Biochemist: A lysine sits in a loop of our target, an anti-anti-sigma factor from a Phycisphaerae bacterium, between hydrophobic residues.

The target reads: MTDTSLLQIFEHDGITNVEFVESNILDEMCIRRIGDEIASVIDRKGLPKIVLNFDNVSALSSSALGMLITLNTKVGDKKGSLILACIKGPIADVFRITKLDKAFTICDSMAEALSSLR

Our starting minibinder reads: QNHYLGLYLFYERKVKQAKKKIEKFADEAWERLEENGEDEEEVLNEIIEGYKPFEEYVRGLKEEVEREAAQ

Computed backbone of the complex, before any changes:
Amino acid sequence: MTDTSLLQIFEHDGITNVEFVESNILDEMCIRRIGDEIASVIDRKGLPKIVLNFDNVSALSSSALGMLITLNTKVGDKKGSLILACIKGPIADVFRITKLDKAFTICDSMAEALSSLR
Amino acid sequence: QNHYLGLYLFYERKVKQAKKKIEKFADEAWERLEENGEDEEEVLNEIIEGYKPFEEYVRGLKEEVEREAAQ
């Protein structure tokens, strides 16, 4: 778990802040593990409030986008909030050309994301 | 002669053209969702399935440019 963890997860004031260890979220096995770990957090929370911090992320595959859609639905089913923070550079283009920015709450910074969850 | 630069500009132009096609495809899919009350998750997954060939196309172009640059 520790040395092979793909995420760093911080809990503070009912908000779960998730940071990605890898800059390229392309590998199918890694994507499945990431999705499962975040889903586990969602399952443990009565009202999930989750921020995914993409500051360290430079690339996302189509499989990673599918993972995010599934997590967004899962959070919505519990009437929680899922925010994607620090989407920049090449991955911002992916969200723009696919129009997935219409399906997600996206914030430019962690400060903005945390503020919106109050 | 900037053989590599010419290949890079060709790559960029092709990627830009493909991006416009995906963008139009996504716009049309979102329009159907907004107009017809289709299931949002199904429409989003449709967009992702359409994005996969673009992803493969760009990867293939990059490999071709790198192969040509190595000659």

How do they meet?

Structural biologist: All structures and binding outcomes here are computed, not measured. That lysine, the target's Lys99, pairs with the binder's Glu23 and Asp27 and packs against its Trp30, all on helix 1. Binder helix 2 covers the target's Ser62, Leu65 and Ile69.

Biochemist: What about lysine in place of the binder's Glu23, with phenylalanine in place of Leu44?

Structural biologist: Glu23 forms salt bridges with the target's Arg96 and Lys99; Leu44 touches its Ile69, Leu100 and Ala103. This design is predicted to bind worse than the start. Lys23 loses those bridges and only grazes Ile97, while Phe44 keeps leucine's partners. Charge repulsion is plausible, but either mutation could be responsible.

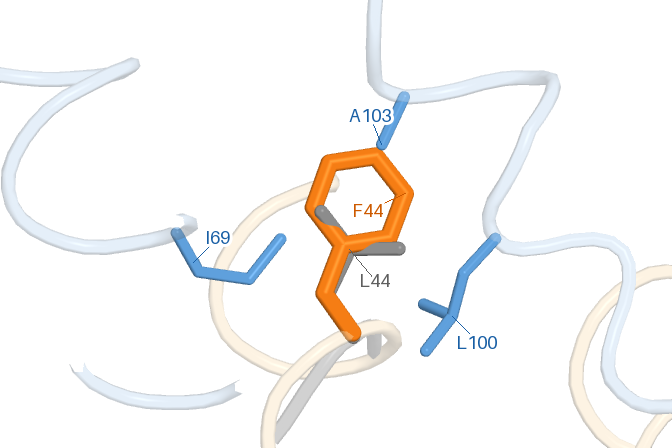
Phenylalanine replacing binder Leu44 near Ile69, Leu100 and Ala103, with the old side chain gray, the new one orange and target residues blue. Dashes in these pictures mark polar contacts in a single prediction; the description keeps to bonds found in a majority of the models.

Biochemist: And glycine in place of Tyr51?

Structural biologist: That binder ring lies against the target's Ser62, Leu65, Val94 and Thr98. The predicted effect is strongly negative, and no reliable binding arrangement emerges. Glycine probably leaves a cavity and loosens the helix.

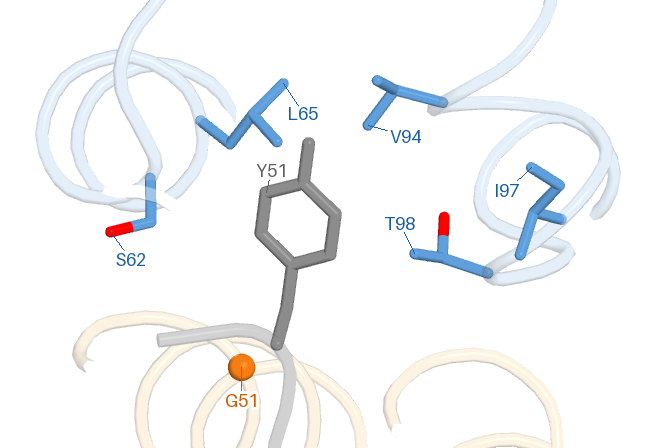
Glycine replacing binder Tyr51, with target Ser62, Leu65, Val94, Ile97 and Thr98.

Biochemist: Valine in place of Leu44, plus tyrosine in place of Glu55?

Structural biologist: Leu44 covers the hydrophobic patch just described; Glu55 touches the target's Ser61 and hydrogen-bonds to its Ser62, at both side chain and backbone. The design comes out behind in the prediction. Val44 misses Ala103, and Tyr55 retains only Ser61. Shorter reach or lost hydrogen bonds could explain it.

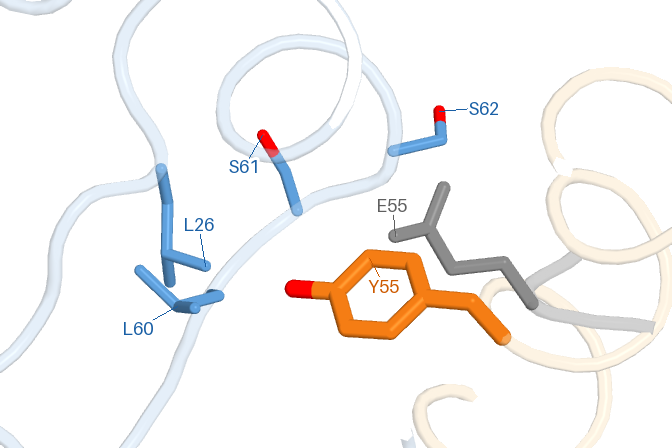
Tyrosine replacing binder Glu55, with target Leu26, Leu60, Ser61 and Ser62.

Biochemist: How does methionine in place of Ile22 fare?

Structural biologist: Ile22 rests on the target's Ile97. The mutant is expected to be a stronger binder and becomes the current lead. Met22 reaches Thr98 as well, so its longer, flexible chain probably fits this surface more closely, although the binder's Leu44 loses touch with the target's Leu100.

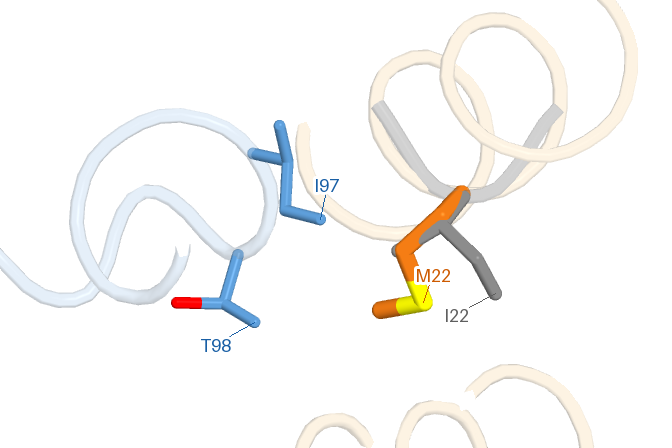
Methionine replacing binder Ile22 beside target Ile97 and Thr98.

Biochemist: Alanine in place of Leu9, with leucine in place of Ile48?

Structural biologist: Leu9 has no lasting target contact; Ile48 meets the target's Ser62, Leu65 and Ile69. The pair is computed to be favorable, and both join the current lead. Ala9 stays off the interface and Leu48 drops Ile69, so contacts don't explain the gain. Leucine may suit the helix better, but neither mutation is isolated.

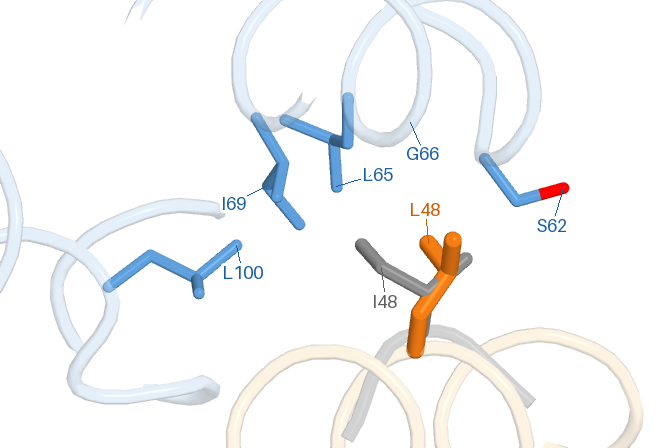
Leucine replacing binder Ile48, with target Ser62, Leu65, Gly66, Ile69 and Leu100.

Biochemist: What does arginine in place of Ile47 do?

Structural biologist: Ile47 sits against the target's Thr98. This design is predicted to bind far worse than the current lead, with no dependable placement on the target. A long, charged side chain probably cannot fit that snug, largely nonpolar spot.

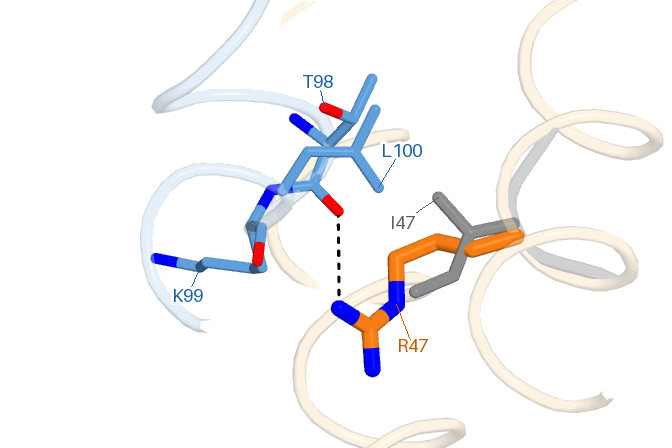
Arginine replacing binder Ile47 near target Thr98, Lys99 and Leu100.

Biochemist: Proline in place of Ala26, and glutamate in place of Asp27?

Structural biologist: Ala26 nestles against the target's Thr98 and Lys99, and Asp27 forms a salt bridge with Lys99. Together they are computed to be highly unfavorable. Both replacements keep those partners, though the binder's Met22 loses Thr98. I suspect proline strains the helix, since it cannot donate a backbone hydrogen bond, but glutamate isn't cleared.

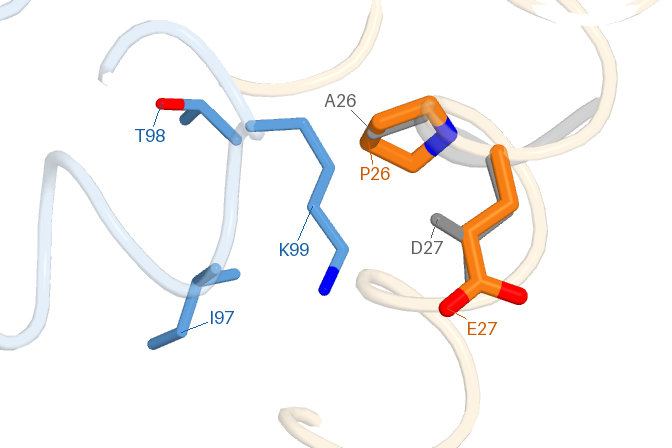
Proline and glutamate replacing binder Ala26 and Asp27, with target Ile97, Thr98 and Lys99.

Biochemist: Arginine in place of the binder's Lys62?

Structural biologist: That lysine makes no steady contact with the target. Predicted binding is essentially unchanged, so the current lead stays. Arginine keeps the charge and likewise stays clear.

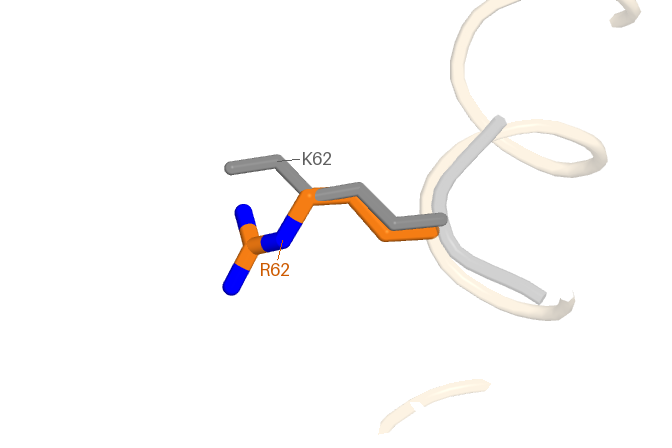
Arginine replacing binder Lys62, with no target residue close enough to draw.

Biochemist: And proline in place of Leu5?

Structural biologist: Leu5 is also off the interface. The predicted effect is neutral, and the mutation isn't kept. Pro5 finds no target partner, and so near the chain's beginning it probably disturbs little.

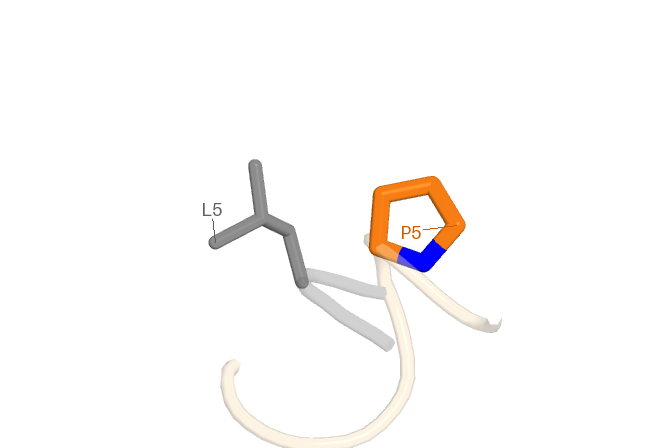
Proline replacing binder Leu5, with no target residue within drawing range.

Biochemist: Tyrosine in place of Lys19, alongside glutamate in place of Met22?

Structural biologist: Lys19 pairs with the target's Asp93 and touches its Ile97; Met22 covers Ile97 and Thr98. We expect a much weaker binder. Both new residues retain only Ile97. The missing salt bridge could matter, as could pressing a carboxylate against a hydrophobic side chain.

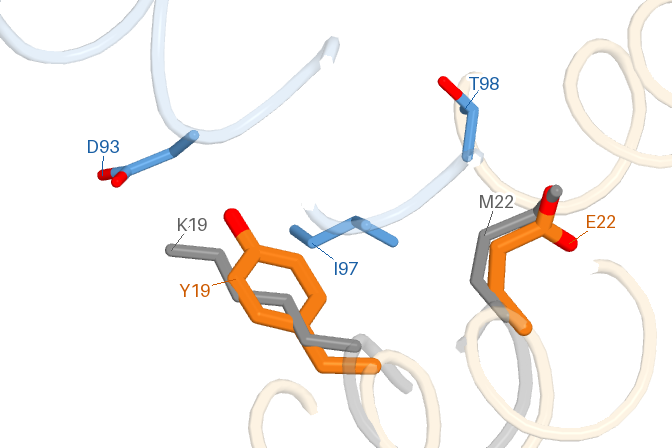
Tyrosine and glutamate replacing binder Lys19 and Met22, with target Asp93, Ile97 and Thr98.

Biochemist: What about glutamate in place of Lys19 alone?

Structural biologist: Again, the lysine's partners are the target's Asp93 and Ile97. This comes out level in the prediction and isn't adopted. Glu19 keeps Ile97 without the salt bridge, so that bridge seems dispensable. That casts suspicion on Glu22 in the previous design, though tyrosine's bulk may contribute.

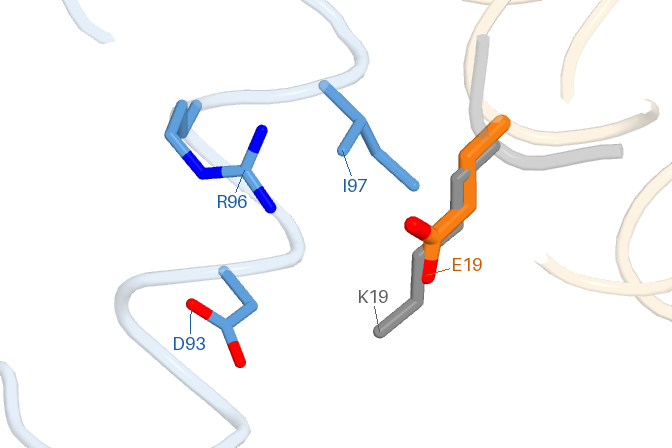
Glutamate replacing binder Lys19 near target Asp93, Arg96 and Ile97.

Biochemist: And phenylalanine in place of Leu44 by itself?

Structural biologist: In the current lead, Leu44 touches the target's Ile69 and Ala103. The mutant is predicted to bind worse, even though Phe44 adds Leu100. Extra contact needn't mean better fit; the rigid ring may sit awkwardly here.

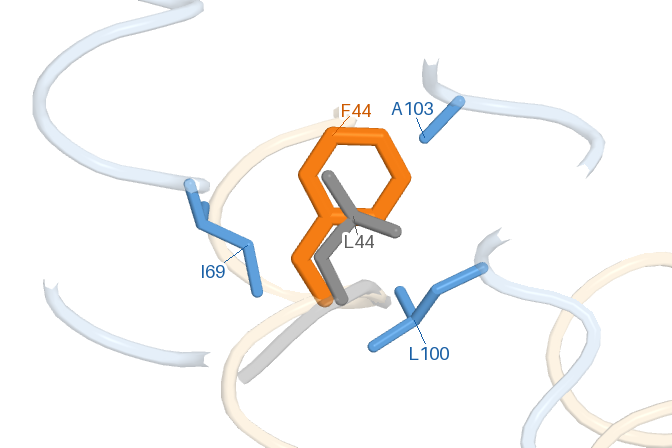
Phenylalanine replacing binder Leu44 among target Ile69, Leu100 and Ala103.

Biochemist: Alanine in place of Glu41, with tyrosine in place of Leu44?

Structural biologist: Glu41 just brushes the target's Thr73, while Leu44 meets its Ile69 and Ala103. The predicted effect is negative. Ala41 has no steady partner, Tyr44 adds Leu100, and the binder's Leu48 shifts from the target's Ser62 toward Gly66 and Ile69. With the phenylalanine and valine designs, this suggests leucine's shape suits position 44, though only phenylalanine appears alone.

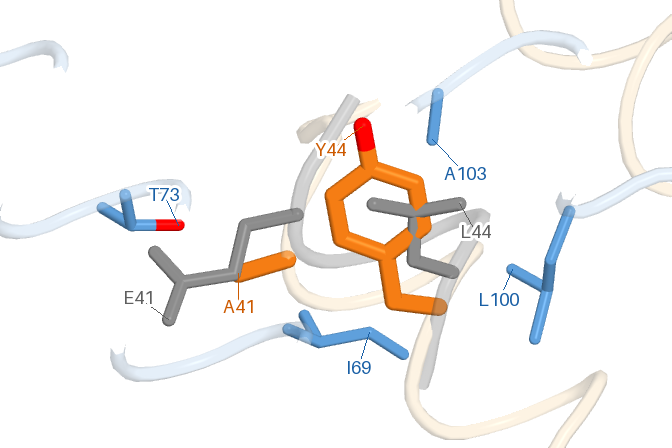
Tyrosine and alanine replacing binder Leu44 and Glu41, with target Ile69, Thr73, Leu100 and Ala103.

Biochemist: Proline in place of Asp39, and valine in place of Pro53?

Structural biologist: Neither the loop's Asp39 nor helix 2's Pro53 holds a target contact. The design comes out ahead in the prediction and becomes the current lead. The replacements don't engage the target either, but the binder's Glu23 gains a backbone hydrogen bond with the target's Ile97 and a salt bridge with its Lys99, while binder Leu44 loses Ala103. A stiffer loop or a more regular helix might position the interface better; I can't separate them.

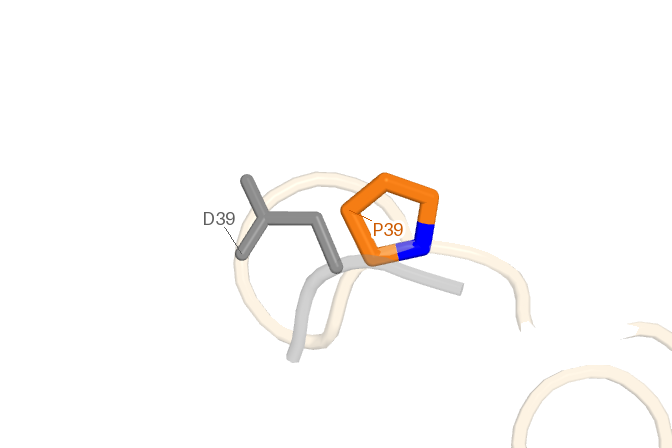
Proline replacing binder Asp39, with no target residue near enough to show.

Biochemist: Asparagine in place of Tyr4, plus alanine in place of Lys21?

Structural biologist: Both lack steady target contacts. Predicted binding is about the same, so the current lead stands. The new residues also stay off the interface, which probably explains it.

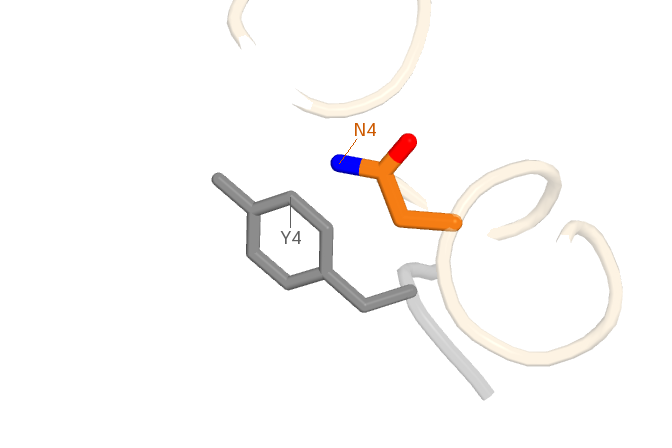
Asparagine replacing binder Tyr4, with the old binder overlaid on the new pose and no target residue close enough to draw.

Biochemist: Asparagine in place of Gln1, and glutamine in place of Glu41?

Structural biologist: Neither has a steady target partner in the current lead. The computed effect is negligible, and neither is retained. Asn1 stays clear, while Gln41 skims the target's Ile69 and Thr73, probably too lightly to matter.

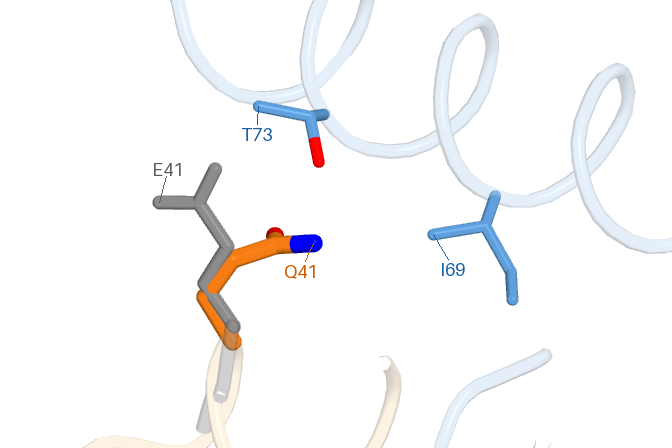
Glutamine replacing binder Glu41 near target Ile69 and Thr73.

Biochemist: So which design is best overall?

Structural biologist: The one carrying Ala9, Met22, Pro39, Leu48 and Val53. It is predicted to bind far better than the start, with a confidently modelled interface.

Its sequence is: QNHYLGLYAFYERKVKQAKKKMEKFADEAWERLEENGEPEEEVLNEILEGYKVFEEYVRGLKEEVEREAAQ

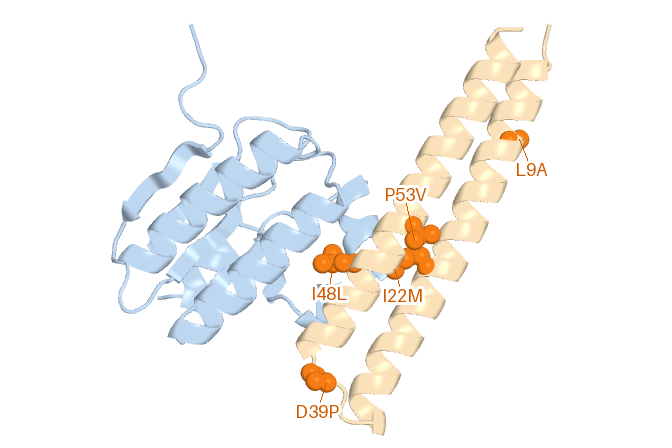
The final complex, with the target pale blue, the binder pale orange and side chains that differ from the start as orange spheres.

Biochemist: What does this target want from a binder?

Structural biologist: The predictions favor a nonpolar center: tyrosine at binder position 51 over the target's Leu65, Val94 and Thr98, isoleucine at 47 against Thr98, and methionine at 22 across Ile97 and Thr98. Leucines at 44 and 48 cover the target's Ile69 and Leu65, and the binder's Phe54, never varied, adds to the packing on Ile97.

Around that center, the best-predicted design keeps acidic binder residues at 23 and 27 for the target's Lys99, small Ala26 and the unvaried Trp30 against that same lysine, and Glu55 hydrogen-bonding to the target's Ser62. The charge at binder position 19 seems to matter little.

The predictions disfavor glycine at 51, arginine at 47 and aromatic rings at 44. Less certainly, because they come in pairs, they argue against glutamate at 22, lysine at 23, tyrosine at 55 and proline at 26, where helix 1 meets the target.